The target is an AIG2 family protein from Oceanococcus atlanticus.

Target sequence: MWHIEVTSAFLCPVSRLIYFAYGSNMAAARLGARIRDIRNLGLAHLPGHRLTFEQRSELDGSGKCDASPTGQAQDQVIGVLWDIPAEEIHVLDGFEGPGYRRASVWLQRERDCVCGEIYLARERHADVLPWHWYKHHVLFGARENRLPDSYIAHIAQATHNVDPDAARSAREMAIYA

Starting binder: MVRLRVNSRRDRSAALELSKWLFENGVPGPWFEPDPDDPDAFELRVPAAAYTDEIERRAADRFGGYFERVDR

Modelled complex:
Amino acid sequence: MWHIEVTSAFLCPVSRLIYFAYGSNMAAARLGARIRDIRNLGLAHLPGHRLTFEQRSELDGSGKCDASPTGQAQDQVIGVLWDIPAEEIHVLDGFEGPGYRRASVWLQRERDCVCGEIYLARERHADVLPWHWYKHHVLFGARENRLPDSYIAHIAQATHNVDPDAARSAREMAIYA
Amino acid sequence: MVRLRVNSRRDRSAALELSKWLFENGVPGPWFEPDPDDPDAFELRVPAAAYTDEIERRAADRFGGYFERVDR
């Protein structure tokens, strides 16, 4: 915990919040390019939900991640808890766009539970597929954070489309070089 | 999903405590957001299969007067 004293004539400490990333923002390089001062708090599980690519991008029609509810306690989405400055959530709202809602959710850790902010698809589209480079971002973050091998394999096996925009594909694939 | 409206007077603490209690009592993945149509409320979503009559009764006993079911 950072020790805060009122040194500038009674200012409050910078507030922070917990953000649960389960898609491309599990990759530190991708999230860190978007918002400042991120701290990785480790993994959490969202029970009763399944990872899908059913959020249709308004930009290009491709599938983005959703934590789709199933109501089955054995189903879970695994992701990364990020501690971020509270004001940075509004920057993330801009990047996620109107196709996502932001909500608060209870998440399971090894020894406790924690409430964090999550982005969920407003509408789900079972017939859309992610671009190959988007799936690569999700896989990169999952491997970087050592999500379980079986979970990573499941993501890797998901069907994707090869993005016909070669320049965009090259740019997206290069961020980890 | 079962939808519950939680009267909060723009304070998320009631939604937070109800959702935490539900989670601790076996309701998987409860989540909530501000009610877009009522600035003094939150909407809480829980899976219908886990929101049994027993859970609803216990929630009402503990949190009565702070929430109502709105998906019917």
């Amino acid at each position: 915990m950072w020790h805060i004293e009122v040194t500038s004539a009674f200012l409050c400490p910078v507030s922070r919040l917990i953000y649960f990333a389960y898609g491309s923002n599990m990759a530190a390089a991708r999230l860190g390019a978007r918002i400042r001062d991120i701290r990785n708090l480790g993994l959490a599980h969202l029970p009763g939900h399944r990872l899908t690519f059913e959020q249709r991008s308004e930009l290009d029609g491709s599938g983005k991640c959703d934590a789709s509810p199933t109501g089955q306690a054995q189903d879970q989405v695994i992701g990364v808890l990020w501690d971020i400055p509270a004001e940075e959530i509004h920057v993330l709202d801009g990047f996620e766009g109107p196709g996502y809602r932001r909500a608060s959710v209870w998440l399971q850790r090894e020894r406790d539970c924690v409430c964090g902010e999550i982005y969920l698809a407003r509408e789900r589209h079972a017939d859309v597929l992610p671009w190959h480079w988007y799936k690569h971002h999700v896989l990169f973050g999952a491997r970087e954070n050592r999500l379980p091998d079986s979970y990573i394999a499941h993501i890797a096996q998901a069907t994707h489309n090869v993005d016909p925009d070669a320049a965009r594909s090259a740019r997206e694939m290069a961020i980890y070089a | 999903m079962v939808r519950l409206r939680v009267n909060s007077r723009r304070d998320r603490s009631a939604a937070l405590e109800l959702s935490k209690w539900l989670f601790e009592n076996g309701v998987p993945g409860p989540w909530f957001e501000p009610d877009p149509d009522d600035p003094d409320a939150f909407e809480l979503r829980v899976p219908a299969a886990a929101y049994t009559d027993e859970i609803e009764r216990r929630a009402a006993d503990r949190f009565g007067g702070y929430f109502e079911r709105v998906d019917r």

All structures and binding changes described here are computed predictions, not experimental observations.

The Leu16→Ile + Ser19→Ala + Glu33→Arg mutant should bind less tightly than the starting design. In the binder's first helix, Ile16 loses contact with the target's Cys115, and Ala19 cannot keep serine's hydrogen bond to the target's Trp106. On the binder's second strand, Arg33 replaces a salt bridge to the target's Arg101 with a positive charge near both Arg101 and Arg122. Repulsion plausibly contributes.

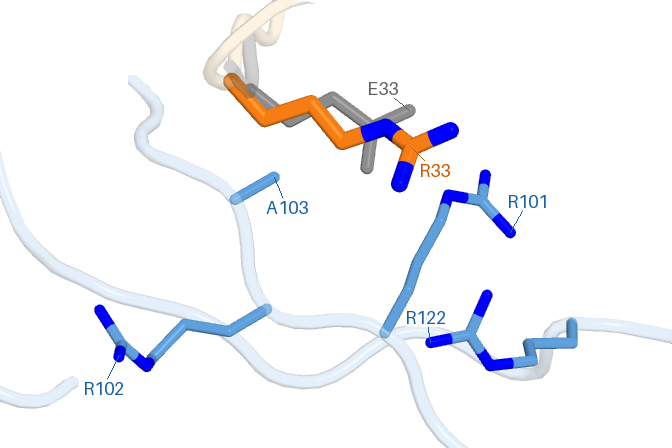
Glu33→Arg beside the target's Arg101 and Arg122, with the old side chain gray, the new one orange and target residues blue. Dashes in these pictures mark polar contacts in a single prediction; a bond that most other predictions lack is treated as absent in the text.

As for Phe23→Tyr + Glu24→Gln + Pro30→Ile, predicted binding ends up much worse, and the binder shifts. Its Phe23, in the first helix, lies against the target's Pro47, Trp106, Leu107, Gln108 and Cys113; tyrosine retains only Trp106 and Cys113, perhaps because its hydroxyl fits poorly. In the following loop, Ile30 loses proline's packing and backbone hydrogen bond with the target's Trp106. Neither residue at position 24 makes a lasting contact.

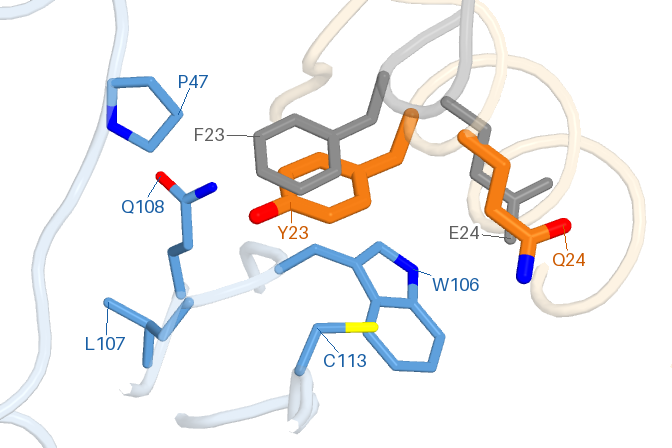
Phe23→Tyr + Glu24→Gln with the target's Pro47, Trp106 and Cys113.

Next is Arg12→Gly + Leu16→Tyr + Phe23→Leu. Predicted verdict: a large loss, with no reliable placement of the binder. Glycine removes the loop side chain that hydrogen-bonds to the target's Ser104 and pairs with its Glu117. Tyrosine adds bulk where leucine meets the target's Trp106 and Cys115, while Leu23 lacks phenylalanine's broad, flat face. Any of these could matter.

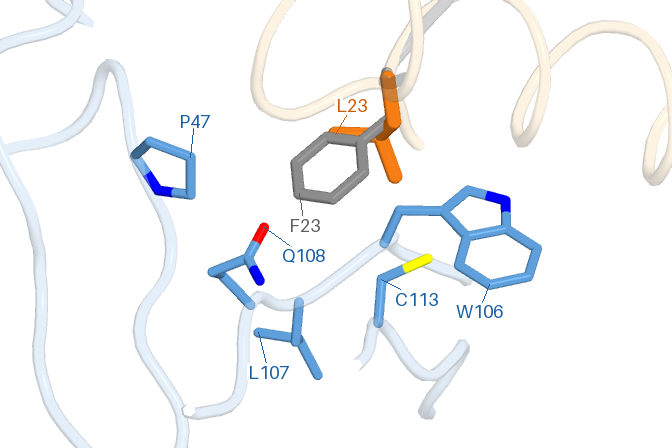
Phe23→Leu, overlaid on the earlier pose, near the target's Pro47, Trp106 and Leu107.

The Met1→Phe + Lys20→Asn + Glu33→His mutant should bind far more weakly than the starting design, and its position is uncertain. The binder's Met1 and Lys20 originally rest on the target's Pro69 and Trp106, respectively. Asparagine lacks the long carbon chain that lysine can lay along an aromatic ring, and histidine gives up the negative charge facing the target's Arg101.

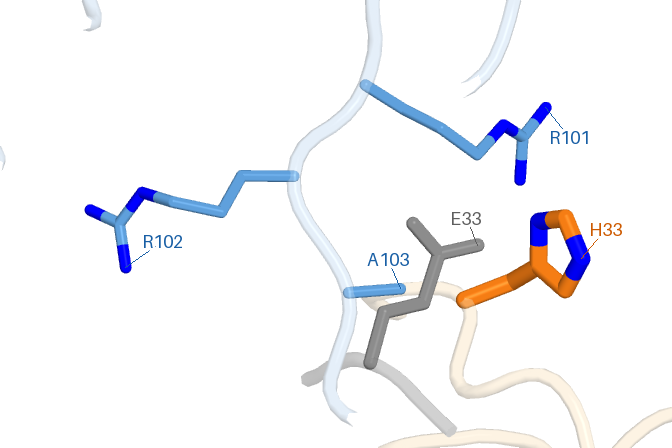
Glu33→His, overlaid on the earlier pose, beside the target's Arg101 and Ala103.

With Pro28→Val + Trp31→Tyr + Phe32→Trp, computed binding ends up much worse. Proline in the binder's loop touches the target's Pro47, Gly48 and Ala73, but valine reaches only Pro47. On the second strand, Tyr31 gains a hydrogen bond to the target's His49 and leaves its Arg101. Trp32 touches more of the target but loses the backbone hydrogen bond to its Ser104. The binder moves, suggesting that the larger ring disturbs the pairing of strands.

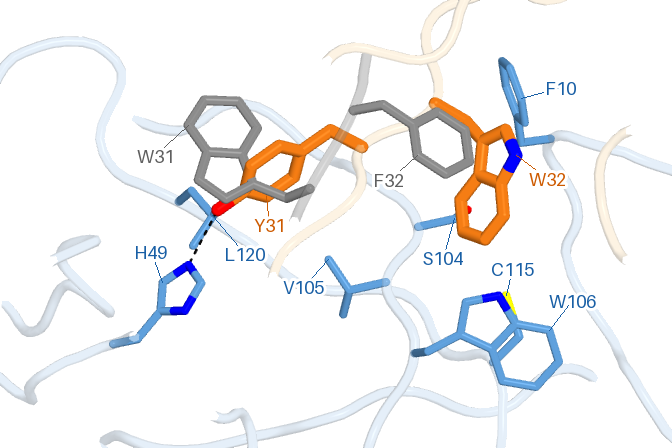
Trp31→Tyr + Phe32→Trp with the target's His49, Ser104, Trp106 and Leu120.

Next is Arg3→Lys + Glu24→Met + Arg45→Tyr. Predicted verdict: a gain, making this the best design so far, with all three substitutions carried forward. Arg45, on the binder's third strand, puts a positive charge near the target's Arg101, whereas neutral tyrosine just brushes it. Relief of that repulsion is a likely contributor, though untested alone. The binder's Met24 grazes the target's Cys113, and position 3 stays off the interface.

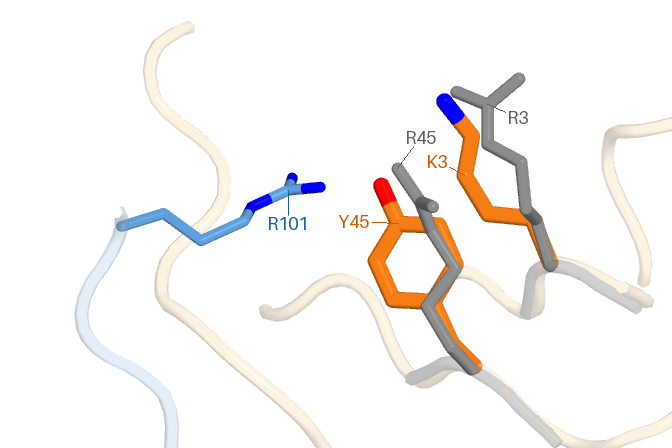
Arg45→Tyr + Arg3→Lys with the target's Arg101.

The Met24→Arg + Glu33→Asn + Pro47→Lys mutant should bind far less tightly than the best design so far, and no dependable complex emerges. Asn33 cannot form the salt bridge to the target's Arg101. Flexible, charged side chains also replace the binder's Met24, near the target's Cys113, and the binder's Pro47, a loop residue resting on the target's Gly71. Their separate effects are unknown.

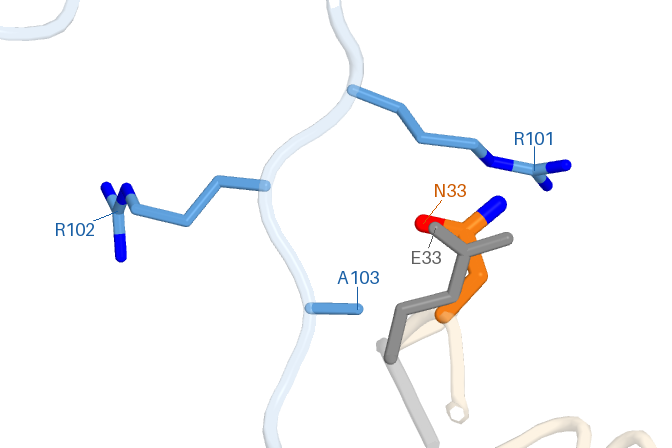
Glu33→Asn, overlaid on the earlier pose, beside the target's Arg101 and Ala103.

As for Pro28→Ile + Phe32→Ile, predicted binding ends up much worse. Like valine, Ile28 touches only the target's Pro47. Ile32 preserves the backbone hydrogen bond to the target's Ser104 but loses the ring's packing against Ser104 and Cys115, and the binder's first helix loses contacts with the target's Trp106. Shape appears to matter here as well as hydrophobicity.

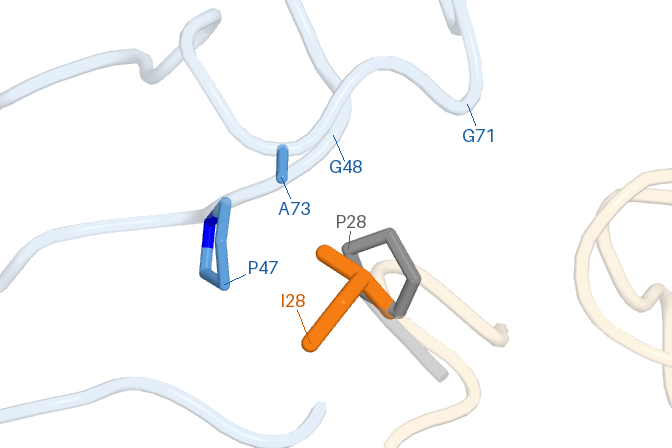
Pro28→Ile near the target's Pro47, Gly48 and Ala73.

Next is Ser19→Ala + Glu33→Val + Ile55→Leu. Predicted verdict: a gain, and this becomes the best design so far. Valine, well suited to a strand, trades the salt bridge for packing against the target's Arg101 while still touching its Ala103. Ala19 again gives up the hydrogen bond to the target's Trp106, and Leu55, in the second helix, makes no lasting target contact. The binder's Pro30 recovers its backbone bond to the target's Trp106, while the binder's Arg12 loses its polar contacts. Neither salt bridge, nor serine's hydrogen bond, seems essential.

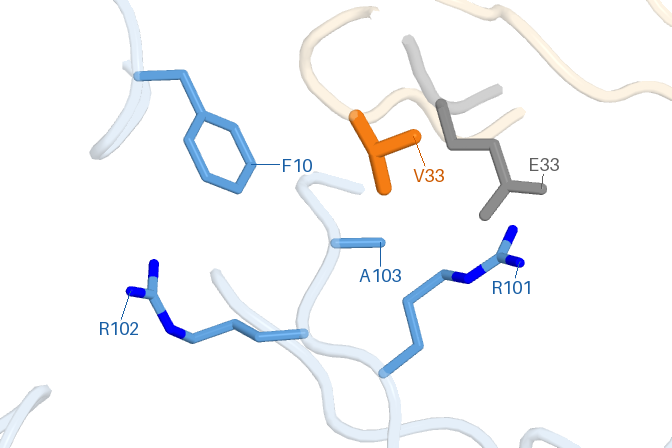
Glu33→Val beside the target's Arg101 and Ala103.

The Phe23→His + Met24→Ile + Phe32→Gln mutant should bind far more weakly than the best design so far, and it cannot be placed with confidence. Both phenylalanines, which flank the target's Trp106 and Cys115 region, become polar residues, probably sacrificing nonpolar packing. Ile24 also brings a branched side chain less suited to a helix than methionine.

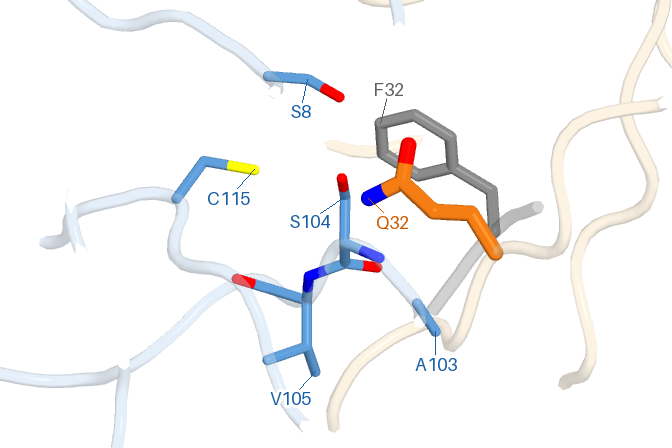
Phe32→Gln, overlaid on the earlier pose, near the target's Ser8, Ser104 and Cys115.

With Ser13→Asn + Ala19→Asn + Phe32→Glu, modelled binding ends up much worse. Glu32 keeps none of phenylalanine's contacts with the target's Ser8, Ser104 and Cys115, probably because burying a charge there is costly. In the shifted binder, Asn13 loses a faint contact with the target's Leu11, Asn19 only skims the target's Ser104, and Leu16 leaves the target's Trp106.

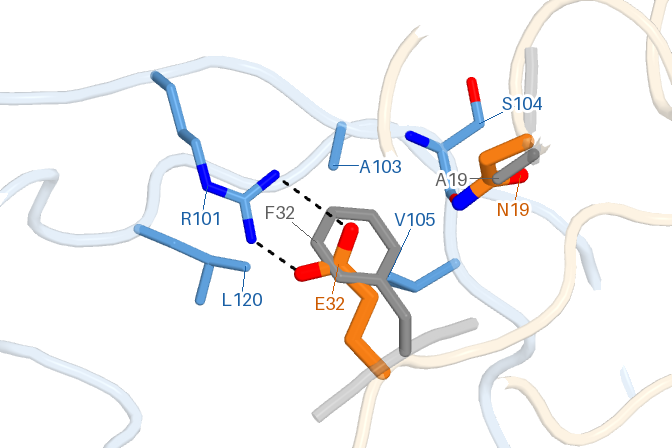
Phe32→Glu + Ala19→Asn, with the old binder overlaid on the new pose, near the target's Ala103, Ser104 and Val105.

Next is Ala19→Trp + Phe23→Ser + Val33→Asp. Predicted verdict: a large loss, with no trustworthy binding position. Trp19 may crowd the target's Trp106, while Ser23 removes the ring that packs there. Asp33 restores a negative charge where valine meets the target's Arg101, but that does not rescue the combination.

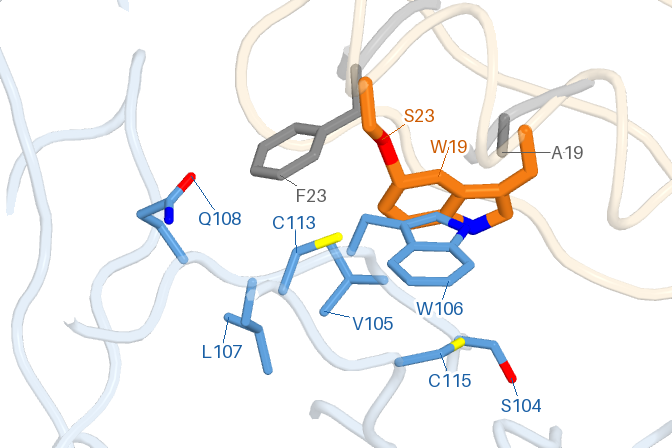
Phe23→Ser + Ala19→Trp, overlaid on the earlier pose, around the target's Trp106 and Cys113.

The Arg12→Leu + Lys20→Glu + Phe23→Tyr mutant should bind far less tightly than the best design so far, and its placement is unresolved. The binder's Arg12 by now only grazes the target's Phe10 and Leu11, so it has little contact to lose. Suspicion falls more on the shorter, negative Glu20 and the hydroxyl of Tyr23, both at positions that pack against the target's Trp106.

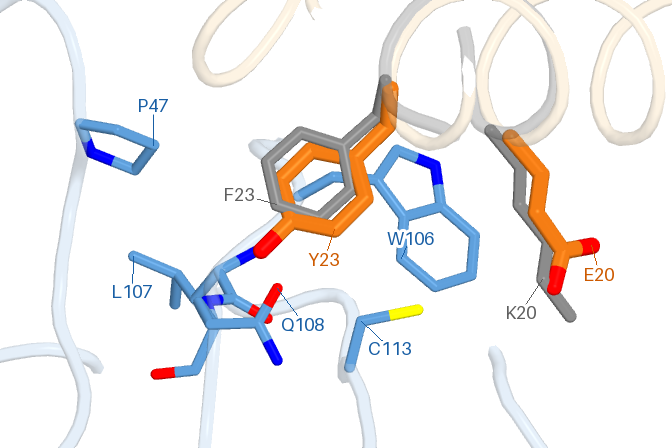
Phe23→Tyr + Lys20→Glu, overlaid on the earlier pose, near the target's Pro47 and Trp106.

As for Leu16→Lys + Trp31→Phe, predicted binding ends up better, and both substitutions enter the best design so far. Lys16 leaves the target's Leu11 but keeps the backbone hydrogen bond to Trp106 and the packing on Trp106 and Cys115, presumably through its carbon chain. Phe31 retains the target's Leu120 and exchanges Arg101, Ala103 and Val105 for Pro69. The binder's Gly29 gains a backbone bond to the target's Pro47 as Pro30 loses its own to the target's Trp106. These exchanges do not clearly explain the gain.

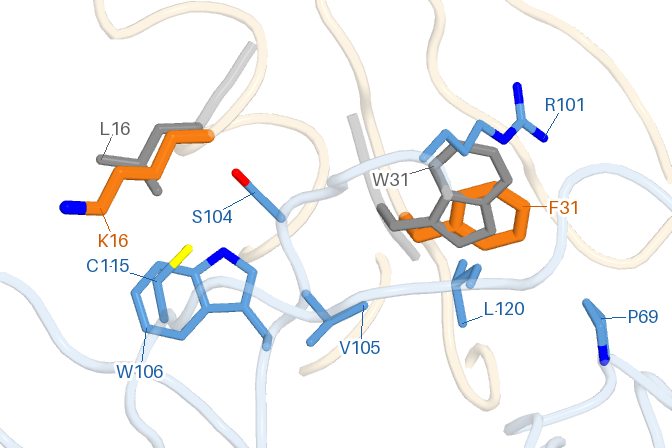
Trp31→Phe + Leu16→Lys with the target's Pro69, Trp106, Cys115 and Leu120.

Next is Phe23→Trp + Gly29→Leu. Predicted verdict: a large loss, with no convincing complex. Tryptophan may be too large for the space phenylalanine fills. Leucine may also distort the loop where the binder's Gly29 bonds to the backbone of the target's Pro47, since glycine permits turns that other residues resist.

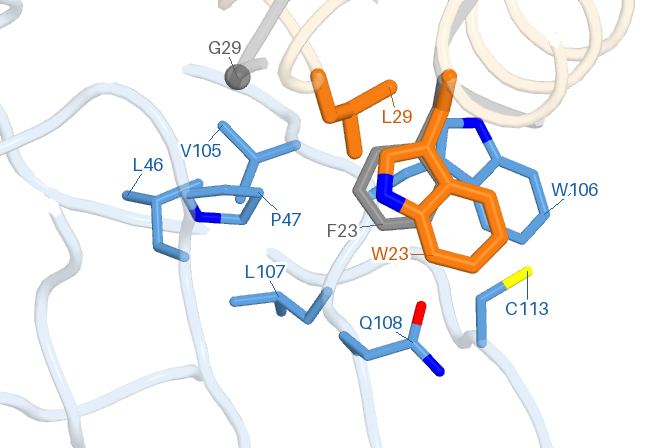
Phe23→Trp + Gly29→Leu, overlaid on the earlier pose, near the target's Pro47 and Trp106.

The best design overall carries Arg3→Lys + Leu16→Lys + Ser19→Ala + Glu24→Met + Trp31→Phe + Glu33→Val + Arg45→Tyr + Ile55→Leu. It is predicted to bind far better than the starting design, with a confidently modelled interface.

Final binder: MVKLRVNSRRDRSAAKELAKWLFMNGVPGPFFVPDPDDPDAFELYVPAAAYTDELERRAADRFGGYFERVDR

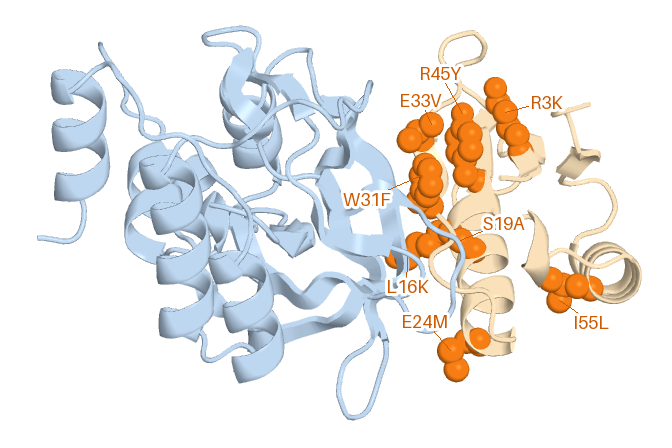
The final complex, with the target pale blue, the binder pale orange and side chains that differ from the start as orange spheres.

The predictions favor a binder that packs a helix over the target's Trp106 and pairs a strand with the backbone at the target's Ser104. The binder's Phe23 and Phe32 appear central: every mutant replacing either fares far worse, whether the replacement is larger, smaller or polar, although none was tested alone. Lysines at binder positions 16 and 20 suit the target's Trp106, with a small residue at 19. The binder's Pro28 and Gly29 are best kept against the target's Pro47, and phenylalanine at 31 fits by the target's Pro69 and Leu120. Near the target's Arg101, the predictions favor neutral side chains, valine at binder position 33 and tyrosine at 45, and argue against positive charge.